Tuning a minibinder against a DUF6933 domain

The surface this binder covered was a patch of helices and loops toward the C-terminal end of a DUF6933 domain-containing protein from Alkalispirochaeta. It mixed methionines, isoleucines and aromatic rings with charged side chains. The binder was a 63-residue miniprotein with three helices. Every structure and binding outcome here came from computation, and none was measured.

Target sequence: MILRLTAKSLKKIRTTEIDHEENQEKEKSLNEWYVNHFTLDRKGFFIITESKSLYSKIVPSAGSSKRKAFEVMIKNAFQEIENDHDFAKDKLSEEDMLICKTNNRSILGSQTDLIRMAKGIYYCHFEDADLSKINETPMSYTGSFPNKDIMEEIRKRKCF

Starting binder: RKFSRREREIIADMFRTWFRHFRRVARANGLGNPTLEDFRRFVSKPSFVTPEVLEILDEELGR

Folding the sequences together gives this model.
Amino acid sequence: MILRLTAKSLKKIRTTEIDHEENQEKEKSLNEWYVNHFTLDRKGFFIITESKSLYSKIVPSAGSSKRKAFEVMIKNAFQEIENDHDFAKDKLSEEDMLICKTNNRSILGSQTDLIRMAKGIYYCHFEDADLSKINETPMSYTGSFPNKDIMEEIRKRKCF
Amino acid sequence: RKFSRREREIIADMFRTWFRHFRRVARANGLGNPTLEDFRRFVSKPSFVTPEVLEILDEELGR
């Protein structure tokens, strides 16, 4: 599994070493996740985004100041994803993680927009906010469960 | 719930960003340009979009 960290995220976990990705299976489902860092209401968060679907998990960054602590946090986040969703074929939390740099500005731009949506969701409800609701946004059509019903309804009206 | 001016701007920015991506996804799937009413119905489905939150969108649309 490949984790692509922004420079800000690498700084947060205080690592300068990146892993080699040469032997990674490129066609494997859910194999590449982008990690960015942001602050919200003076608290730090990571956003972890699957590169093809833009499915995202947001977790507090507190306690992840070292690479090993970050890897434990990521494993726990993937366990939550596996428990909450049937779309994971493999146990994501059991895979070896390669920490690499980001390499796609379009995915990073989408992640920045997801952060804007997360801030909006937070300020709707503050301490009662459920940031998992970012997955109800129309960031991806293909494989995105939150968008499927609305896109099908639009398709029926605009069918050629 | 009453929103401050800053909170309203952050929520409005969420909706503007959301609509941009809603259009992009619709176009990528051959659905053309969706209407603002299509978008309003879409964003009214998530539970965090309460009537008070939806009023902020309606203000952005000029009612």
């Amino acid at each position: 599994m490949i984790l692509r960290l922004t420079a800000k995220s690498l700084k947060k976990i205080r690592t300068t070493e990146i892993d080699h990705e040469e032997n990674q299976e490129k066609e494997k489902s859910l194999n590449e996740w982008y990690v960015n860092h942001f602050t919200l209401d003076r608290k730090g968060f990571f956003i972890i985004t699957e590169s093809k679907s833009l499915y995202s998990k947001i977790v507090p960054s507190a306690g992840s100041s070292k690479r090993k602590a970050f890897e434990v946090m990521i494993k726990n986040a993937f366990q939550e994803i596996e428990n909450d969703h049937d779309f994971a074929k493999d146990k994501l939390s059991e895979e070896d993680m390669l920490i690499c740099k980001t390499n796609n500005r379009s995915i990073l731009g989408s992640q920045t927009d997801l952060i804007r949506m997360a801030k909006g969701i937070y300020y709707c409800h503050f301490e009662d906010a459920d940031l998992s609701k970012i997955n109800e946004t129309p960031m991806s059509y293909t494989g995105s469960f939150p968008n499927k019903d609305i896109m099908e309804e639009i398709r029926k009206r605009k069918c050629f | 719930r009453k929103f401050s001016r800053r909170e309203r701007e952050i929520i409005a920015d969420m909706f503007r960003t959301w609509f941009r991506h809603f259009r992009r996804v619709a176009r990528a799937n051959g659905l053309g340009n969706p209407t603002l009413e299509d978008f309003r119905r879409f964003v009214s489905k998530p539970s965090f979009v309460t009537p008070e939150v939806l009023e902020i969108l309606d203000e952005e649309l000029g009612r």

At the start, the binder's first helix made most of the contacts, running from the target's Y123 and F126, past M117, to P138 and M151. The other helices and the loops supplied the rest. Each mutant was built on the running best and compared with it. Below, residues numbered above 100 belong to the target and all others to the binder.

Mutant 1. With R1->W and F48->L, predicted affinity for the target fell. The binder's N-terminal R1 had rested against the target's F126, whereas tryptophan found no steady partner. In the loop after helix 2, F48 had packed on I121 and K133 and made a backbone hydrogen bond to H125. Leucine kept K133 and reached E136 but lost the others. Either mutation could have been responsible, and neither was kept.

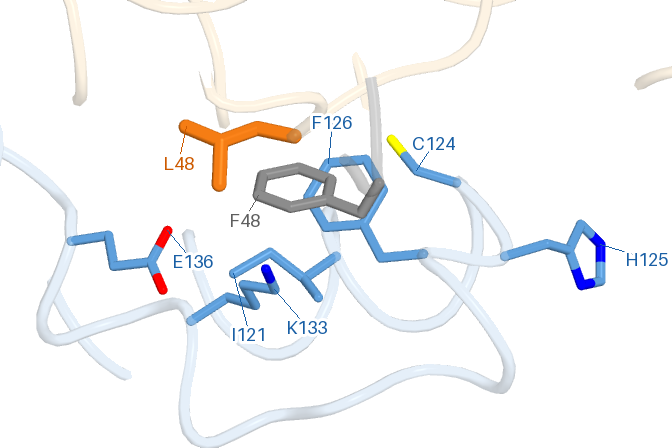
F48->L near the target's I121, H125, K133 and E136, with the old side chain gray, the new one orange and target residues blue. Dashes in these pictures mark polar contacts in a single prediction; a bond that most other predictions lack is treated as absent in the text.

Mutant 2. On this prediction, R1->L with L31->A would make binding weaker. Leucine at the N-terminus lost F126. L31, in the loop after helix 1, had packed on the target's M151, I154 and R155, which alanine was probably too short to reach. The binder shifted, and its D38 lost a salt bridge to R157. The starting design stayed the running best.

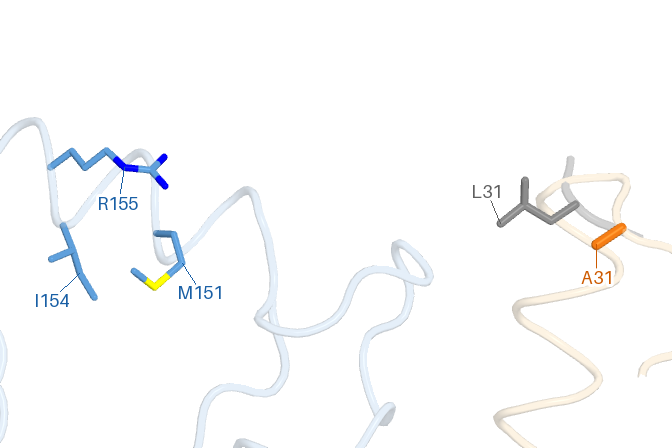
L31->A beside the target's M151, I154 and R155.

Mutant 3. When R1->M and N33->T were introduced, the modelled complex was weaker. Methionine preserved the packing on F126, and loop residue N33 gave up only a glancing touch on K158, so the local changes explained little. The binder did move, however, parting L31 from M151 and R155 and breaking the D38 salt bridge. Both mutations were dropped.

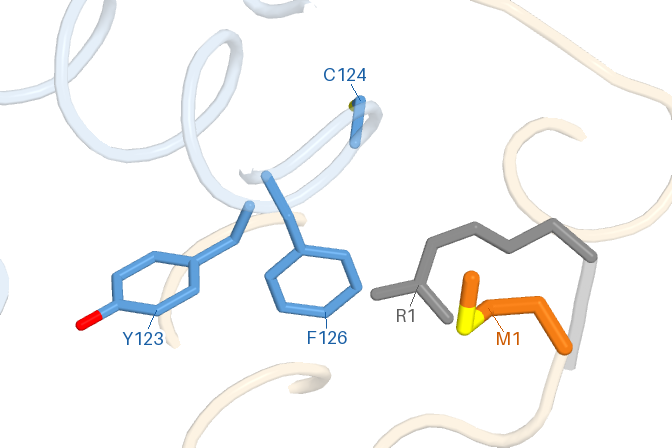
R1->M near the target's Y123, C124 and F126.

Mutant 4. For T17->R with R24->M, both in helix 1, computed binding was lower. T17 had packed on the target's D113 and M117. Arginine traded that for a salt bridge to D113, but also lay against the like-charged R116, which may have offset the gain. Position 24 had no steady contact before or after. The pair was discarded.

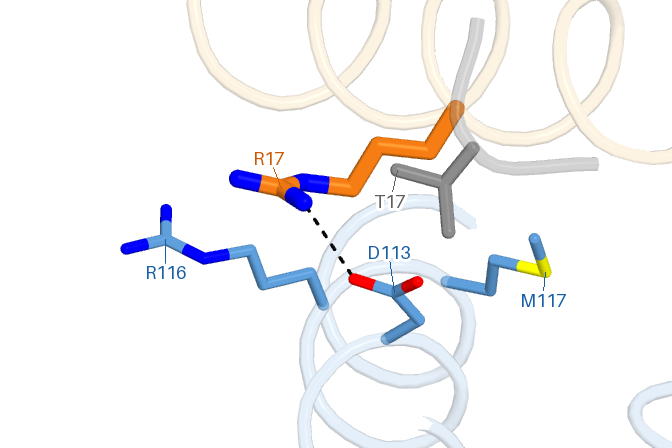
T17->R among the target's D113, R116 and M117.

Mutant 5. T17->D left the binder's predicted hold looser than that of the running best. Aspartate formed a salt bridge with R116 but gave up threonine's packing. The binder shifted, its E7 leaving Y123 and its I10 leaving K119. Both charges had now failed to help here, suggesting that a small neutral residue fitted better beside the oppositely charged D113 and R116. T17 stayed.

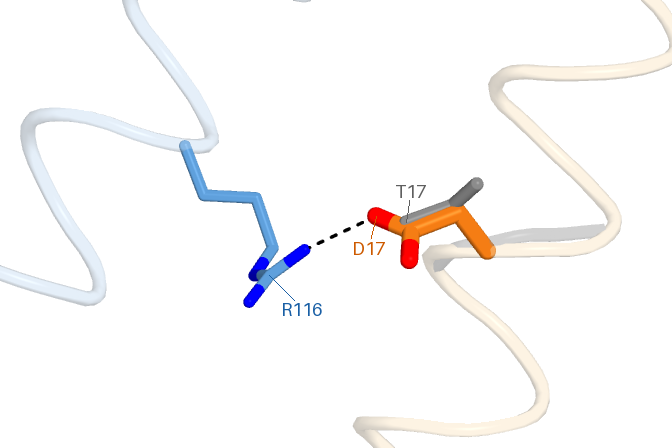
T17->D near the target's R116, with the old binder laid onto the new pose.

Mutant 6. With F22->Y and F42->L, predicted affinity held about steady. In helix 1, F22 had packed on the target's I150 and I154, while tyrosine made no lasting contact. In helix 2, leucine kept F42's contact with P138 and exchanged N147 and I150 for F145. The binder settled differently, and new hydrogen bonds from its S47 to K133 and E136 may have balanced the losses. The running best was unchanged.

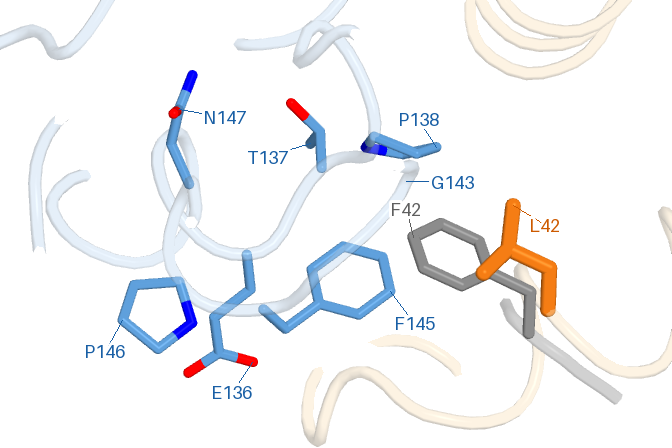
F42->L near the target's P138, F145 and N147.

Mutant 7. F22->K together with L31->F was predicted to make binding far weaker. No reliable placement of the binder emerged, so there were no new contacts to read. Both original residues had leaned on the hydrophobic patch around the target's I154. A charge there, a bulkier ring, or both could have spoiled the fit. Neither went forward.

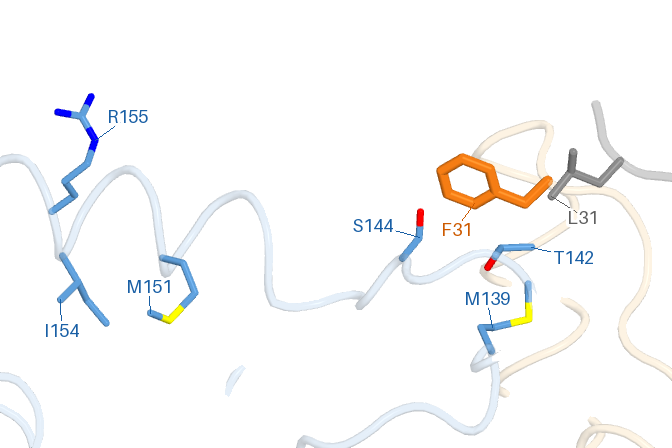
L31->F near the target's M151, I154 and R155.

Mutant 8. When M14->K was introduced, the computed complex was far weaker, and the binder's position became uncertain. From the middle of helix 1, M14 had lain on the target's M117, G120 and I121. Glycine leaves room on a helix surface for a partner's side chain, and lysine probably forced a charge into that greasy hollow. Methionine was retained.

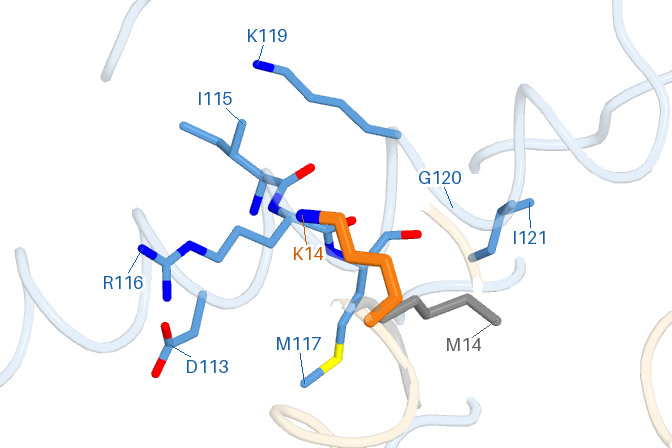
M14->K near the target's M117, G120 and I121, with the mutant laid onto the earlier design's pose.

Mutant 9. For V25->E, predicted binding was roughly level. This helix 1 valine had packed on the target's M151. Glutamate only brushed Y141, and the binder's L31 also lost M151. Those contacts seemed dispensable in this arrangement, perhaps because glutamate could turn its charge toward solvent. The mutation was not adopted.

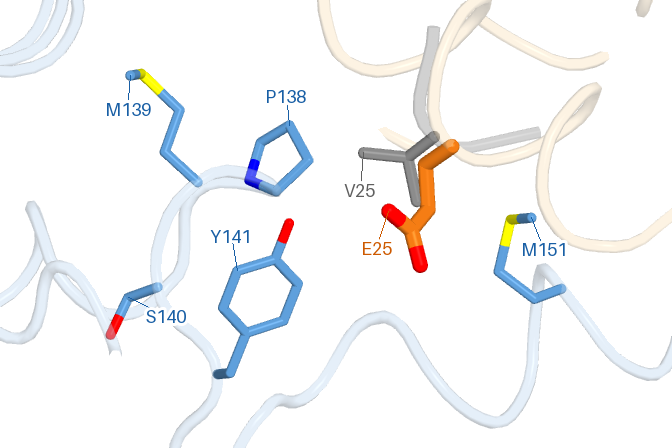
V25->E near the target's Y141 and M151.

Mutant 10. W18->F and H21->N, both in helix 1, left the modelled hold tighter. Phenylalanine kept tryptophan's contacts with M117, T137 and P138. Asparagine kept histidine's hydrogen bond to D113 and its packing on P138, though not on D113 or M139. Farther along, the binder's F22 gained F160, R24 gained S140 and V25 gained G143, while L31 left M151 and R155 and D38 lost its salt bridge. The smaller side chains may have let the helix seat better, though their separate effects were unknown. This became the running best.

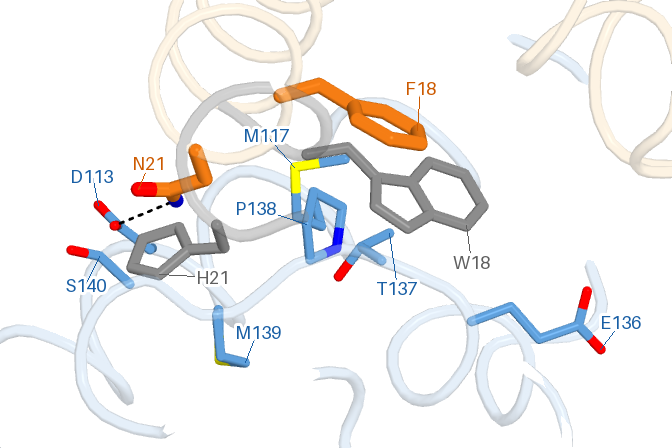
W18->F and H21->N near the target's D113, M117, T137 and P138.

Mutant 11. After I10->Q and D13->K, expected affinity fell. Early in helix 1, I10 had packed on the target's K119 and Y123, and glutamine kept only Y123. D13 had formed a salt bridge with R116, whereas lysine merely lay against it, plausibly at an electrostatic cost. The binder's F22 and A26 also lost F160. Neither mutation was kept.

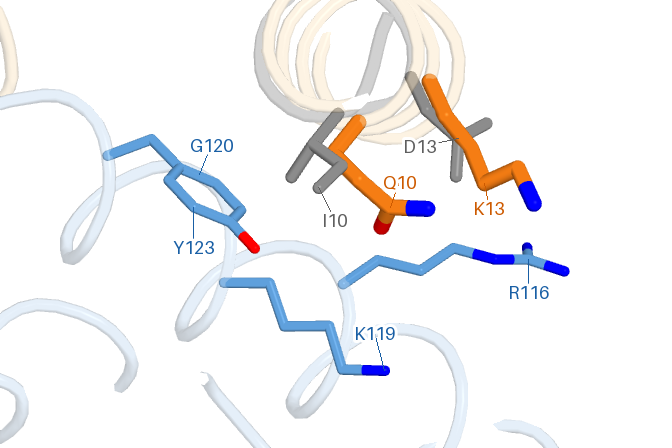
I10->Q and D13->K near the target's R116, K119 and Y123.

Mutant 12. On this prediction, A28->K would make little difference to binding. Late in helix 1, alanine had only grazed the target's G143, while lysine reached the backbone of S140 with a hydrogen bond. The binder's V25 gained M139 but lost S144, and F22 and A26 lost F160. The exchange apparently came out even, and A28 stayed.

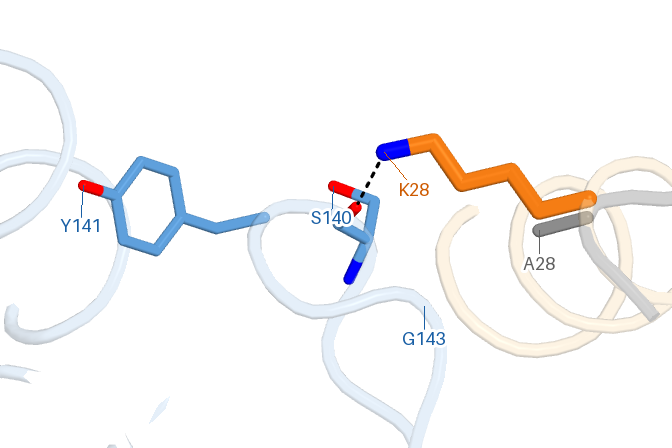
A28->K beside the target's S140, Y141 and G143.

Mutant 13. When P46->Y was introduced, the predicted complex was tighter. In the loop after helix 2, proline had scarcely reached the target's E136. Tyrosine packed on it and hydrogen-bonded to its backbone, a job well suited to a ring tipped with a hydroxyl. The backbone bond to H125 passed from the binder's F48 to S47, and F48 exchanged K133 for C124. Y46 joined F18 and N21 in the new running best.

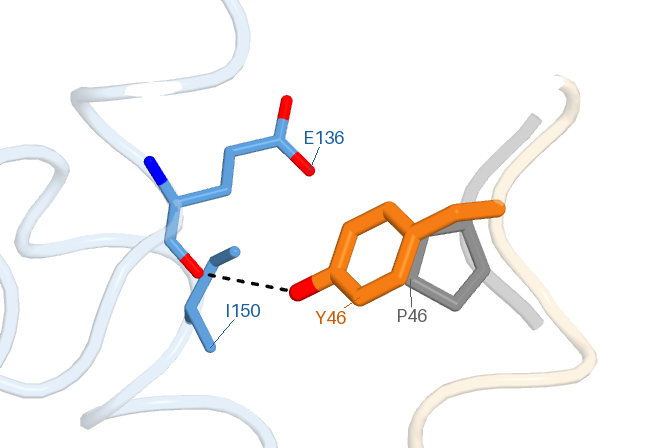
P46->Y near the target's E136 and I150.

Mutant 14. For I10->V, computed binding was about the same. Valine packed on the target's K119 and Y123 just as isoleucine had, so a slightly smaller branched hydrophobic residue appeared sufficient. With no clear gain, I10 remained.

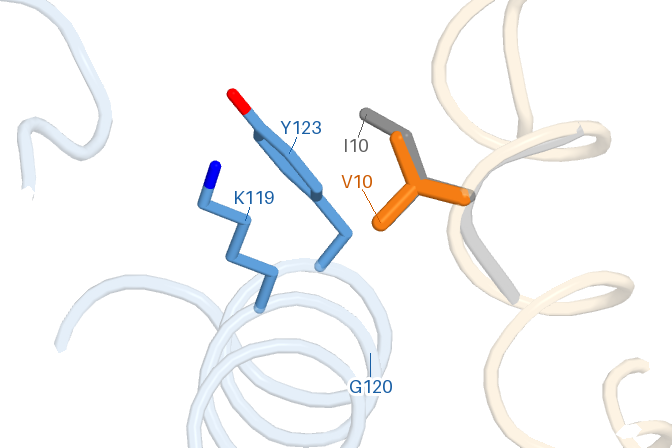
I10->V beside the target's K119, G120 and Y123.

Mutant 15. N33->T, this time alone, left the predicted hold essentially as it was. Neither residue made steady contact from this binder loop. The mutation was not kept, and because the background had changed, it could not settle what happened in mutant 3.

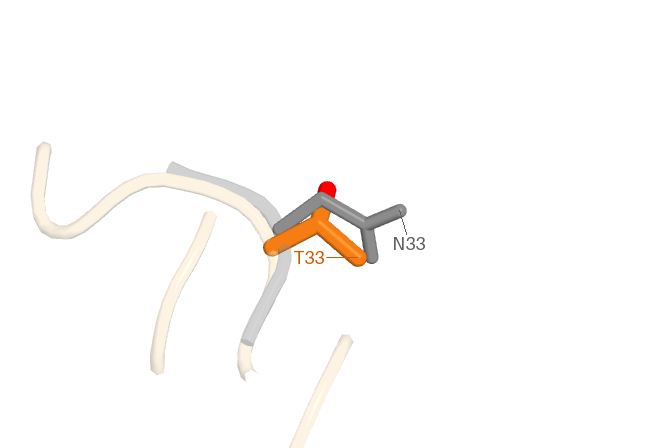
N33->T, with no target residue close enough to be drawn.

Mutant 16. With R1->K, modelled affinity held steady. Lysine kept the positive charge but only skimmed the target's F126, where arginine had packed. Close packing at the binder's tip therefore seemed to matter little. R1 stayed.

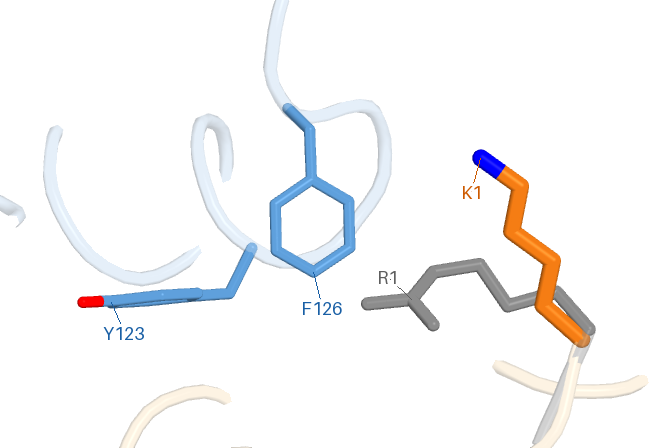
R1->K near the target's Y123 and F126.

Mutant 17. R24->K with A26->L was expected to leave binding much the same. In helix 1, lysine took over arginine's packing on the target's S140, while leucine lost alanine's contact with F160. The extra bulk brought no evident benefit, and the running best stood.

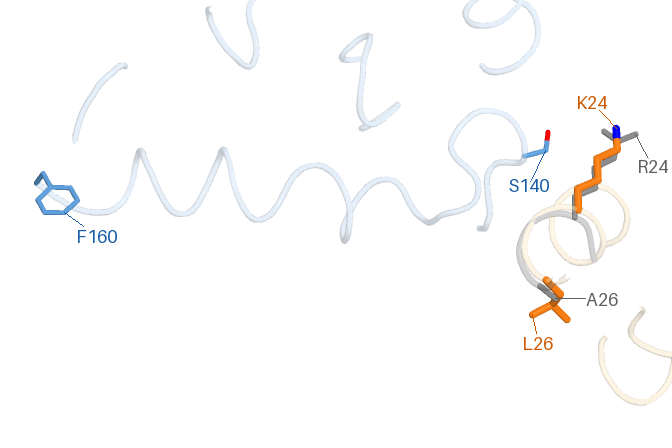
R24->K and A26->L near the target's S140 and F160.

Mutant 18. When R1->Y and V25->D were introduced, the predicted complex was far weaker. Tyrosine lost F126. V25 had by now nestled against the target's P138, M139, G143 and S144, and aspartate kept only P138. The binder's Y46 also stopped packing on E136. Glutamate had been tolerated at position 25 in the starting design, so the more enclosed setting, or aspartate's shortness and poor helix propensity, may have mattered. R1->Y could also have contributed. Both were rejected.

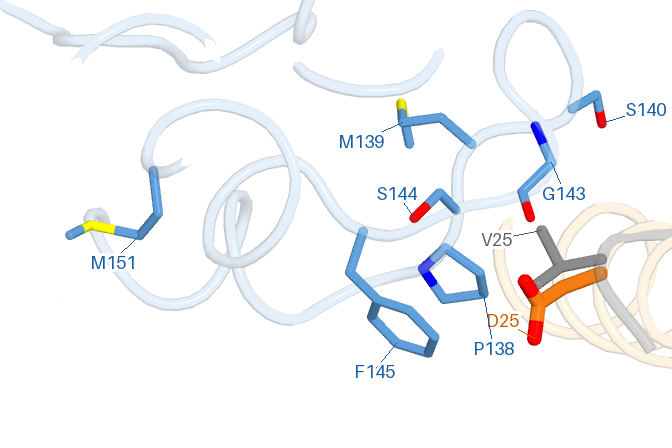
V25->D among the target's P138, M139, G143 and S144.

The best design overall was mutant 13, carrying W18->F, H21->N and P46->Y. It was predicted to bind far better than the start, with a confidently modelled interface.

Final binder: RKFSRREREIIADMFRTFFRNFRRVARANGLGNPTLEDFRRFVSKYSFVTPEVLEILDEELGR

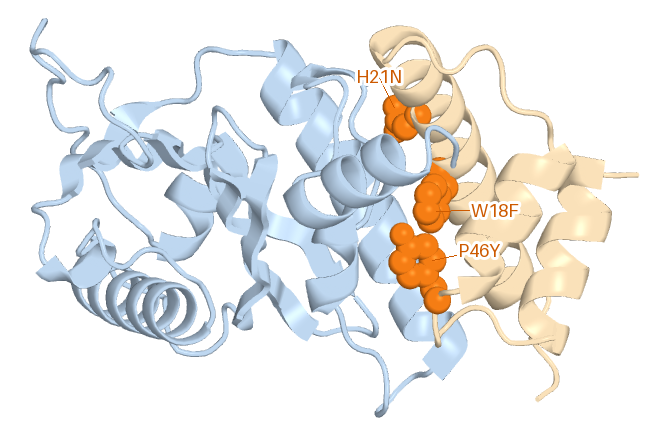
The whole final complex, with the target pale blue, the binder pale orange and side chains that differ from the start as orange spheres.

For this target, the predictions favored a hydrophobic stripe along the binder's first helix: isoleucine or valine at position 10 against K119 and Y123, methionine at 14 over G120, and valine at 25 against the loop from P138 to S144. They favored phenylalanine at 18, on M117 and P138, together with asparagine at 21, bonded to D113. Beside the target's charged residues, the best design kept a neutral threonine at 17 and an aspartate at 13 facing R116. Its F22 and L31 rested on F160.

After helix 2, the predictions favored tyrosine at 46 to engage E136, with F48 retained against I121, C124 and H125. Positions 24, 28 and 33 tolerated some change, as did position 1 with lysine. The clearest things to avoid were lysine at 14 and a charge at 17, even one that formed a salt bridge. Lysine at 13 or 22, aspartate at 25, and alanine or phenylalanine at 31 also looked risky, although each was seen only alongside another mutation.